Student: Which surface of the target, a bacterial Wzt C-terminal domain-containing protein, does this minibinder cover?

The target sequence is MNIQVAVLCDAATDDNGKLNLLGAFDTIFAPQLPAVHPQCAVALRVTFMSGDEGDRKLKLNFVNADGKSIMPPIEIPVAVTFPDDAHFVTRNFIVNIQGLKFPEAGLYSVDVRLDDKSQAAIPLWIKNLPPRAVA

The starting binder is GKKKNLHLRIKLEDLIINIIVSEVDIDKPKEFMFEVEDKNGKEYELYLYIFGNKLIIKKAYDIEKDKEVDEKELKKIKKEFEKQLEHFNKQ

Predicted starting complex, target first:
């Protein structure tokens, strides 16, 4: 199993198995905290090899620096089957998130696990903007 | 069976989560899990059964007790969360 893509972005689409990504990022500048981010997406593209066949579970957990979830953890079932004599199979997973609240500035992470094994950690830095420079 | 992109939407107050999974066999049942919090602050693991165009809350676990809820409590959970969940399949 190999993760080809693991990103936070402004938007993602699946076009007949092709993953489109718009605006991948790792930092949000928030003038006030708590901040509500109106729209983002977690996009994953995962390649499975012959040894990966079977029923798998993909878990996503968006956490703060203390490991506490800022949105509900999600467990997605993944059935890995190989049609004919395919050498590998590739799957896209897109999680669009609207209205995500960030209570404080700091480091966050989207933790990605397959069958309880860590596969990726997508970092996000929420920075508080300085106060305005003008009266 | 047929393979399509699975779409699952969950709405929790002002938070909307829309999950898209590519090339899912829609003729096979699927089980998702979400951790949710009810209006009283109690936390559950909800196990969602998706088959064809149907979405059902199959069972739930009380996270604090690490125990499956009984049938009466499950009916209350269904009443609270069933309309917040939406499923459909797209090509």
């Amino acid at each position: 199993m190999n993760i080809q893509v693991a990103v936070l972005c402004d938007a993602a689409t699946d076009d007949n198995g092709k993953l489109n990504l718009l605006g991948a990022f790792d930092t949000i500048f928030a003038p006030q905290l708590p901040a509500v981010h109106p729209q983002c997406a977690v996009a994953l593209r995962v390649t499975f090899m012959s040894g990966d066949e079977g029923d798998r579970k993909l878990k996503l957990n968006f956490v703060n620096a203390d490991g506490k979830s800022i949105m509900p953890p999600i467990e997605i079932p993944v059935a890995v089957t190989f049609p004919d004599d395919a050498h590998f199979v590739t799957r896209n997973f897109i999680v669009n998130i609207q209205g995500l609240k960030f209570p404080e500035a700091g480091l966050y992470s989207v933790d990605v696990r397959l069958d309880d094994k860590s596969q990726a950690a997508i970092p996000l830095w929420i920075k508080n903007l300085p106060p305005r420079a003008v009266a | 069976g047929k393979k399509k992109n699975l779409h699952l939407r969950i709405k929790l107050e002002d938070l909307i989560i829309n999950i898209i999974v590519s090339e899912v066999d829609i003729d096979k049942p699927k089980e998702f899990m979400f951790e949710v919090e009810d209006k009283n602050g109690k936390e559950y693991e909800l196990y969602l059964y998706i088959f064809g165009n149907k979405l059902i809350i199959k069972k739930a676990y009380d996270i604090e007790k690490d125990k499956e809820v009984d049938e009466k409590e499950l009916k209350k959970i269904k009443k609270e969360f069933e309309k917040q969940l939406e499923h459909f399949n797209k090509q």

Tutor: Mainly two stretches, target M71 to P77 and R91 to L100, which meet the binder's second and third strands. All structures here, and every gain, loss or tie in binding, are computed rather than measured.

Student: S22P with F32W on the binder: good idea or bad idea?

Tutor: Neither, really; predicted binding holds steady. Proline gives up serine's hydrogen bonds to target R91 and N92 but rests against them and F93. Tryptophan covers target I76 and P77 as phenylalanine does. We keep the start as the working design.

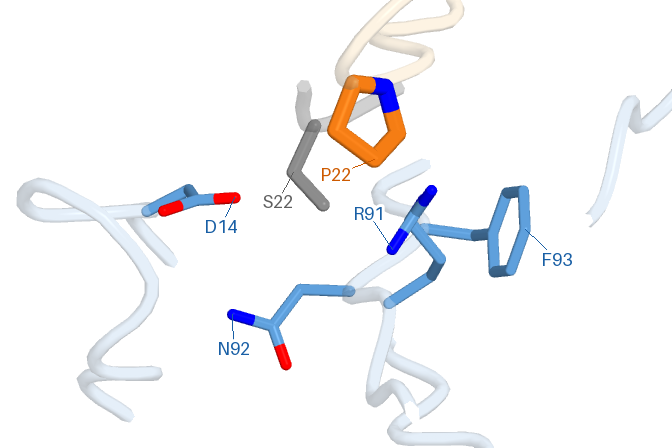
S22P beside target R91, N92 and F93, with the old side chain gray, the new orange and target residues blue. Here and below, any dashes link polar atoms that lie close in one sampled model; the text goes by what most predictions agree on, which may be fewer bonds.

Student: Should L12R with L15N be avoided?

Tutor: Yes, predicted binding drops sharply, and no reliable complex emerges. The original leucines cover target P72 and L100, so polar replacements probably suit these greasy spots poorly.

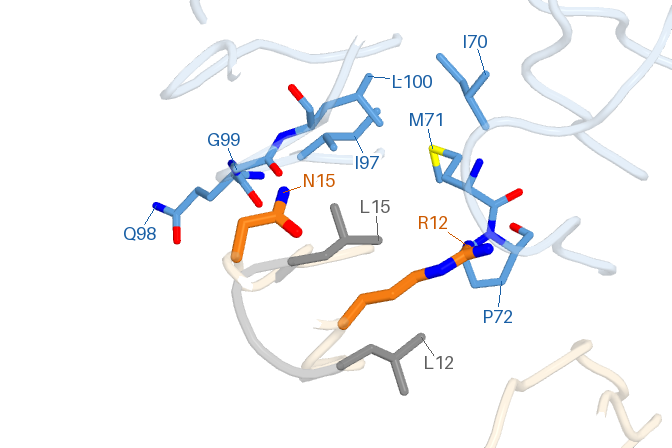
L12R and L15N, overlaid on the earlier pose, near target P72 and L100.

Student: Would F32V with M33K disrupt binding?

Tutor: Yes, severely in the model, which cannot place this candidate with confidence. Binder F32 normally lies over target I76 and P77, and valine may be too short. Lysine might have complemented target E75, M33's partner, but its separate effect is unknown.

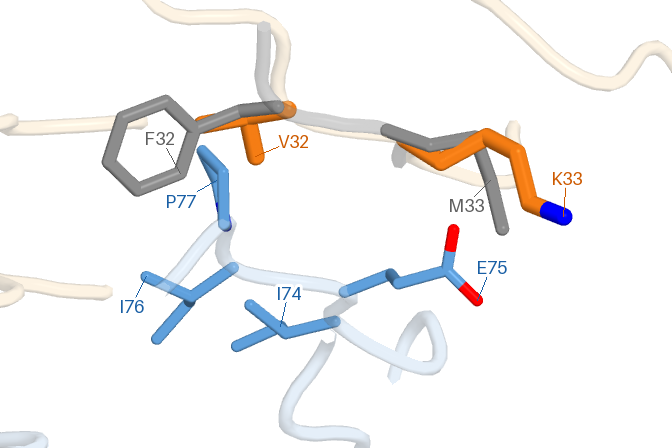
F32V and M33K near target E75, I76 and P77.

Student: What does N18K with E35D do to binding?

Tutor: It weakens predicted binding greatly, leaving the docking uncertain. Binder N18 and E35 pair through their backbones with target N96 and P73. Either replacement could in principle do that, so those bonds don't explain the loss.

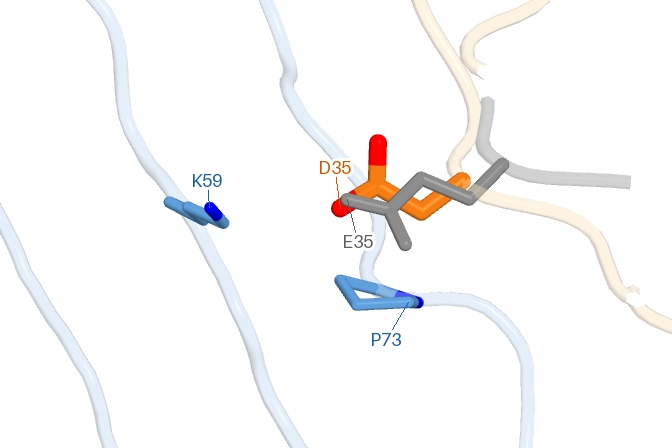
E35D near target K59 and P73.

Student: M33H with F34M: good idea or bad?

Tutor: Bad; predicted binding drops. Histidine adds a hydrogen bond to target E75, and methionine touches target P72 as well as I74, but binder I19 loses target I76. A flexible chain may replace the flat ring poorly.

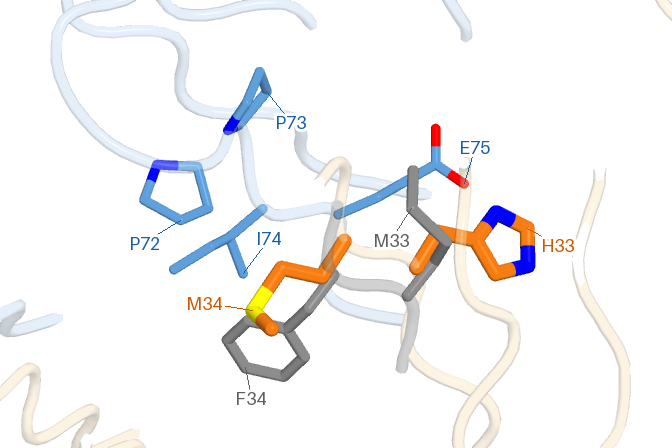
M33H and F34M beside target P72 through E75.

Student: Should binder D14E with F34R be avoided?

Tutor: Yes, expected binding falls steeply, with no trustworthy pose. The binder's D14 sits in a loop and only grazes target Q98 and G99. The likelier cause is putting a charge where F34 meets hydrophobic target I74.

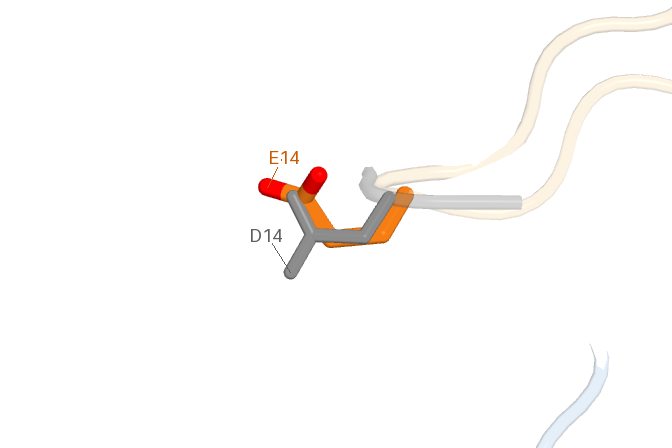
Binder D14E, with no target residue close enough to draw.

Student: Would K30Y with H87K disrupt binding?

Tutor: No, modelled binding looks undisturbed. Tyrosine leans on target P77, which lysine only brushes, and hydrogen-bonds to its backbone. However, binder I17, I19 and F32 lose some packing, perhaps cancelling the gain. Binder position 87 has no steady contact either way.

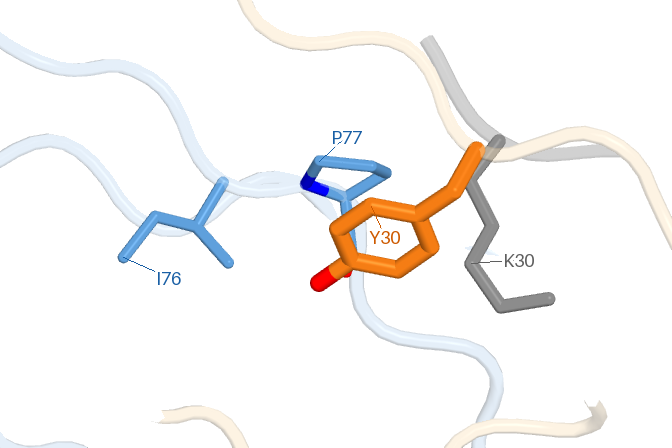
K30Y beside target I76 and P77.

Student: What does L12Y with E35Q do?

Tutor: Nothing notable to predicted binding. Tyrosine takes over leucine's contact with target P72, which binder F34 now reaches too. Glutamine stays against target P73 without the backbone bond. The working design is still the start.

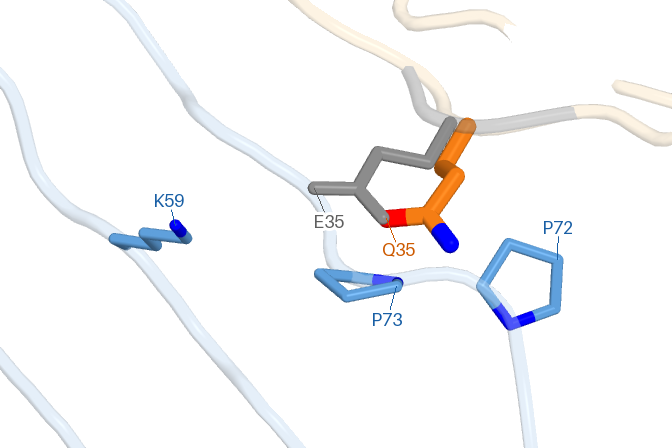
E35Q near target K59, P72 and P73.

Student: N18D with S22E: good idea or bad?

Tutor: Good; predicted affinity rises, and this becomes the working design. Aspartate keeps the backbone bond to target N96. Glutamate trades serine's hydrogen bonds for a salt bridge with target R91, while binder V21 gains target I76. Charge pairing may help, though neither edit is tested alone.

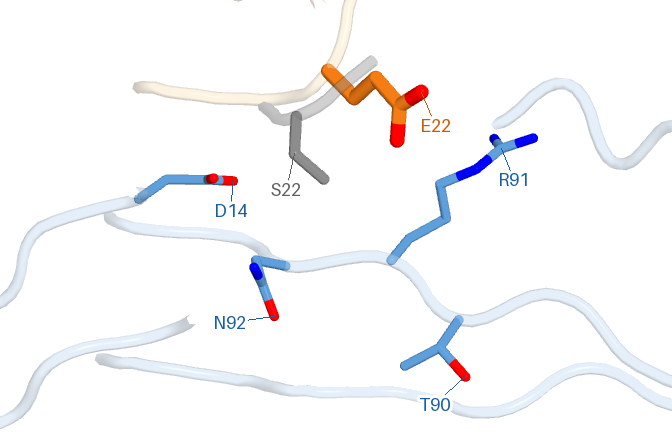
S22E near target D14, R91 and N92.

Student: Should I19K with E35R be avoided?

Tutor: Yes, computed binding collapses and the binder finds no convincing position. Binder I19 nestles among target I74, I76 and V95, an oily setting for lysine. In the working design E35 forms a salt bridge with target K59, which would be expected to repel arginine.

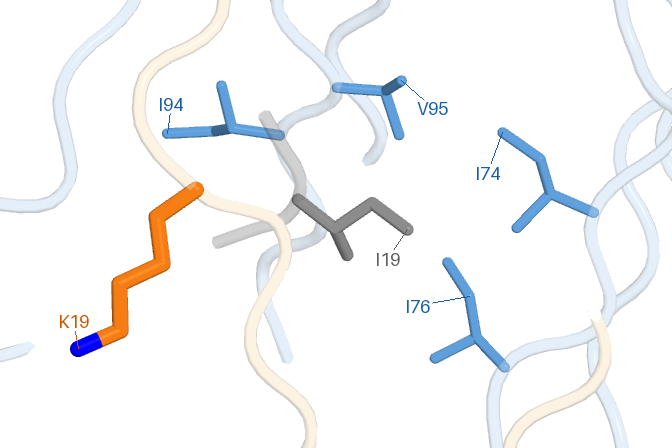
I19K, overlaid on the earlier pose, near target I74, I76 and V95.

Student: Would E23G, K30S and L48V together disrupt binding?

Tutor: No, they enhance predicted binding, so all are carried forward. Glycine and serine only skim target R91 and P77, and valine has no steady contact. Binder N5 regains a hydrogen bond to target D14, and binder E22 moves against that residue despite their like charges. The contacts offer no clear explanation.

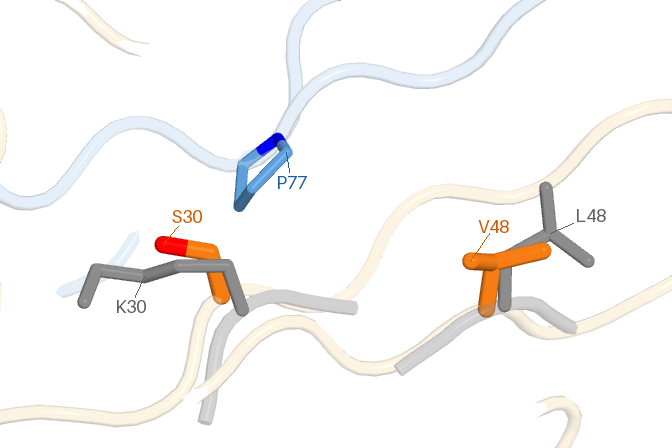
K30S and L48V, with target P77.

Student: What does D18E with E31T do?

Tutor: It weakens predicted binding. Glutamate keeps the backbone bond to target N96 and even adds another hydrogen bond there. Threonine remains at the fringe near target P77, losing a faint touch on E75. Evidently an extra bond guarantees nothing.

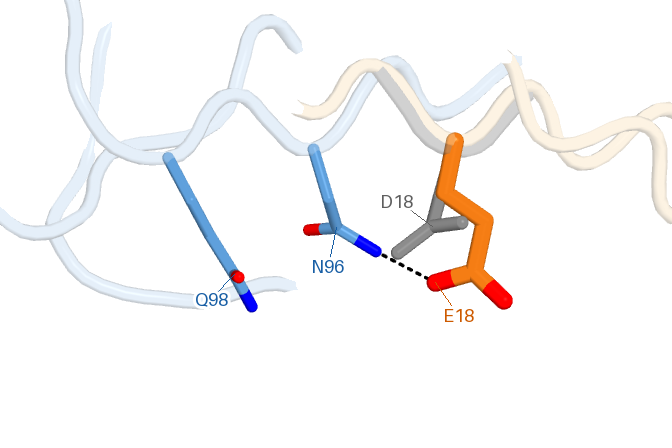
D18E beside target N96 and Q98.

Student: L15A with G23A: good idea or bad?

Tutor: Bad; predicted binding drops a long way. Alanine cannot reach target L100 as L15 does, and binder I17 loses target P72. Binder position 23 stays marginal near target R91, so the shortened leucine is the stronger suspect.

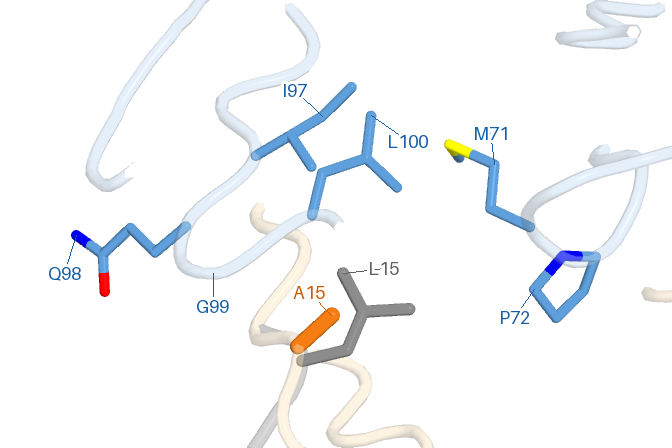
L15A near target Q98, G99 and L100.

Student: Should I17N with V21T be avoided?

Tutor: Yes, the predicted loss is large, with no dependable binding arrangement. Binder I17 ordinarily sits against target M71, P72 and I74, and V21 against target F93. Both edits bring polar groups to nonpolar surfaces, probably shedding water without gaining hydrogen-bond partners.

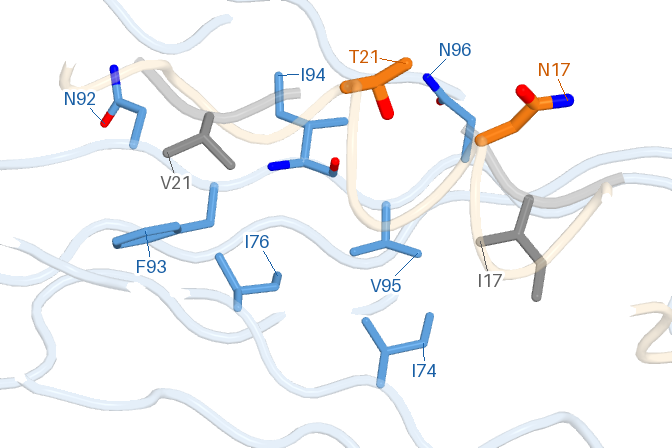
I17N and V21T, overlaid on the earlier pose, near target I74 and F93.

Student: Would I19M with M33Y disrupt binding?

Tutor: Yes, heavily, by prediction. Yet methionine keeps target I74 and I76 and adds V95, while tyrosine preserves the contacts with target E75. Elsewhere, binder I17 loses target P72, and binder E22 leaves target D14 and G17. Shape may matter beyond hydrophobicity, since both replacements could alter how the strands sit.

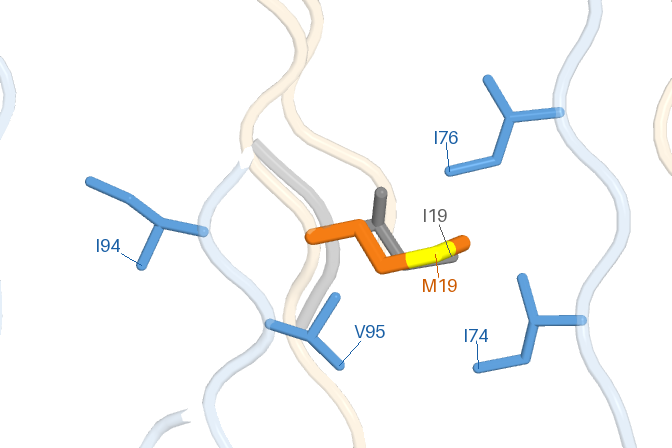
I19M among target I74, I76 and V95.

Student: What does V36I with F88E do?

Tutor: It strengthens predicted binding, giving a new working design. Isoleucine, one carbon larger, reaches target P72, where valine has no steady contact. That plausibly extends the hydrophobic patch, though F88E, which makes no lasting target contact, could contribute indirectly.

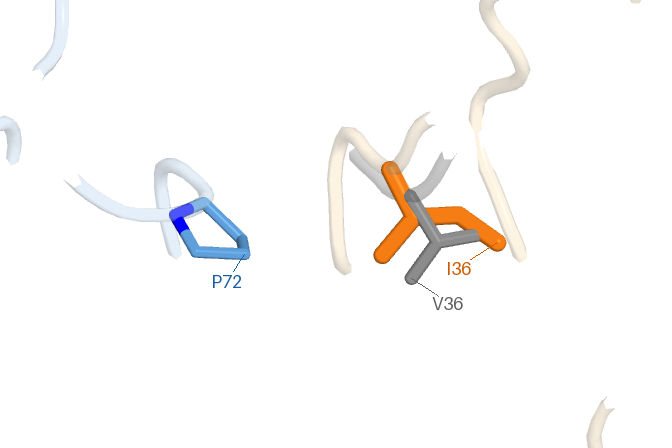
V36I beside target P72.

Student: M33Q with E35I: good idea or bad?

Tutor: Bad; predicted binding falls sharply. Glutamine retains methionine's contacts with target E75, but isoleucine loses the salt bridge to target K59 and the backbone bond to P73. Binder I36 also loses target P72. Since the earlier E35Q candidate ties, losing the charge may not be the whole story.

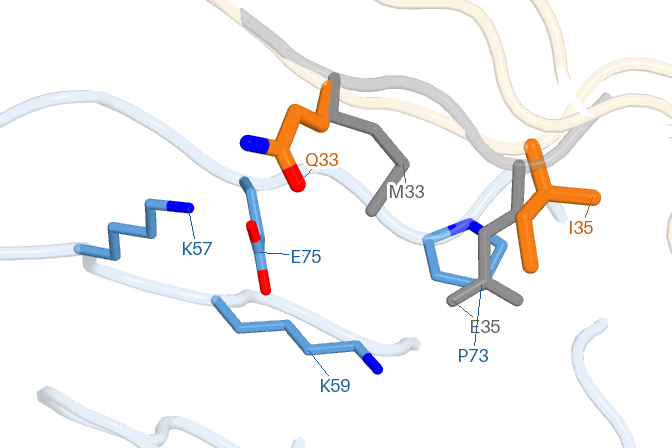
M33Q and E35I near target K59, P73 and E75.

Student: Should I16L with F34M be avoided?

Tutor: Yes, modelled binding drops greatly. Leucine keeps isoleucine's backbone bond and packing with target Q98, whereas methionine hardly meets target I74, which F34 covers. Both F34M candidates lose ground, suggesting the ring matters, though leucine's weaker preference for strands might also contribute.

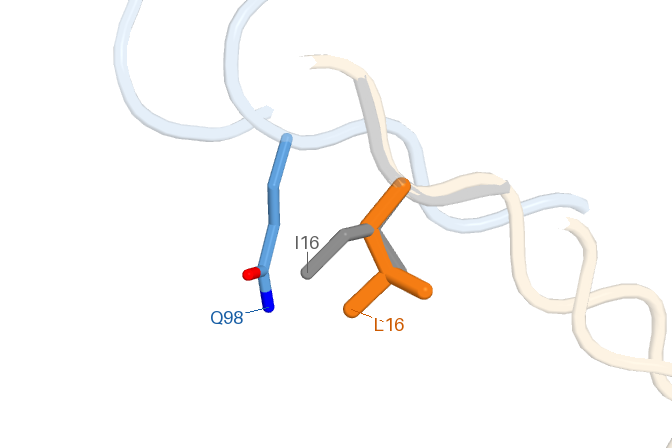
I16L beside target Q98.

Student: Which design comes out best overall?

Tutor: The one carrying N18D, S22E, E23G, K30S, V36I, L48V and F88E. It is predicted to bind far better than the start, with a confidently modelled interface.

Its sequence is GKKKNLHLRIKLEDLIIDIIVEGVDIDKPSEFMFEIEDKNGKEYELYVYIFGNKLIIKKAYDIEKDKEVDEKELKKIKKEFEKQLEHENKQ

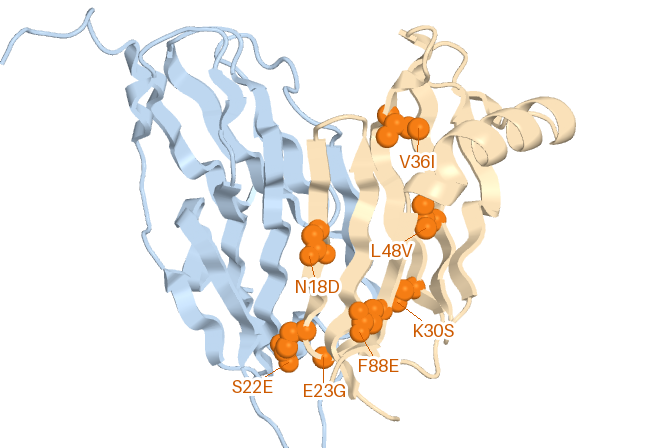
The final complex, with the target pale blue, the binder pale orange and side chains that differ from the start as orange spheres.

Student: So what does this target want from a binder?

Tutor: The predictions favor backbone pairing along both stretches: binder 16, 18, 20 and 22 with target Q98, N96, I94 and N92, and binder 33 and 35 with target E75 and P73.

They also favor fitted hydrophobic side chains: binder L15 on target L100, I17 and I19 around target I74, V21 on target F93, and I36 on target P72. Binder 32 and 34 seem to want aromatic rings over target I76 and I74, while binder 12 accepts leucine or tyrosine. At the edges, the favored design has aspartate at binder 18, glutamate at 22, and glutamate at 35 facing target K59.

They argue against shrinking those hydrophobic side chains, making them polar or charged, swapping I19 or F34 for methionine, and placing a positive charge opposite target K59. Because the edits come in groups, each single-position preference remains an inference.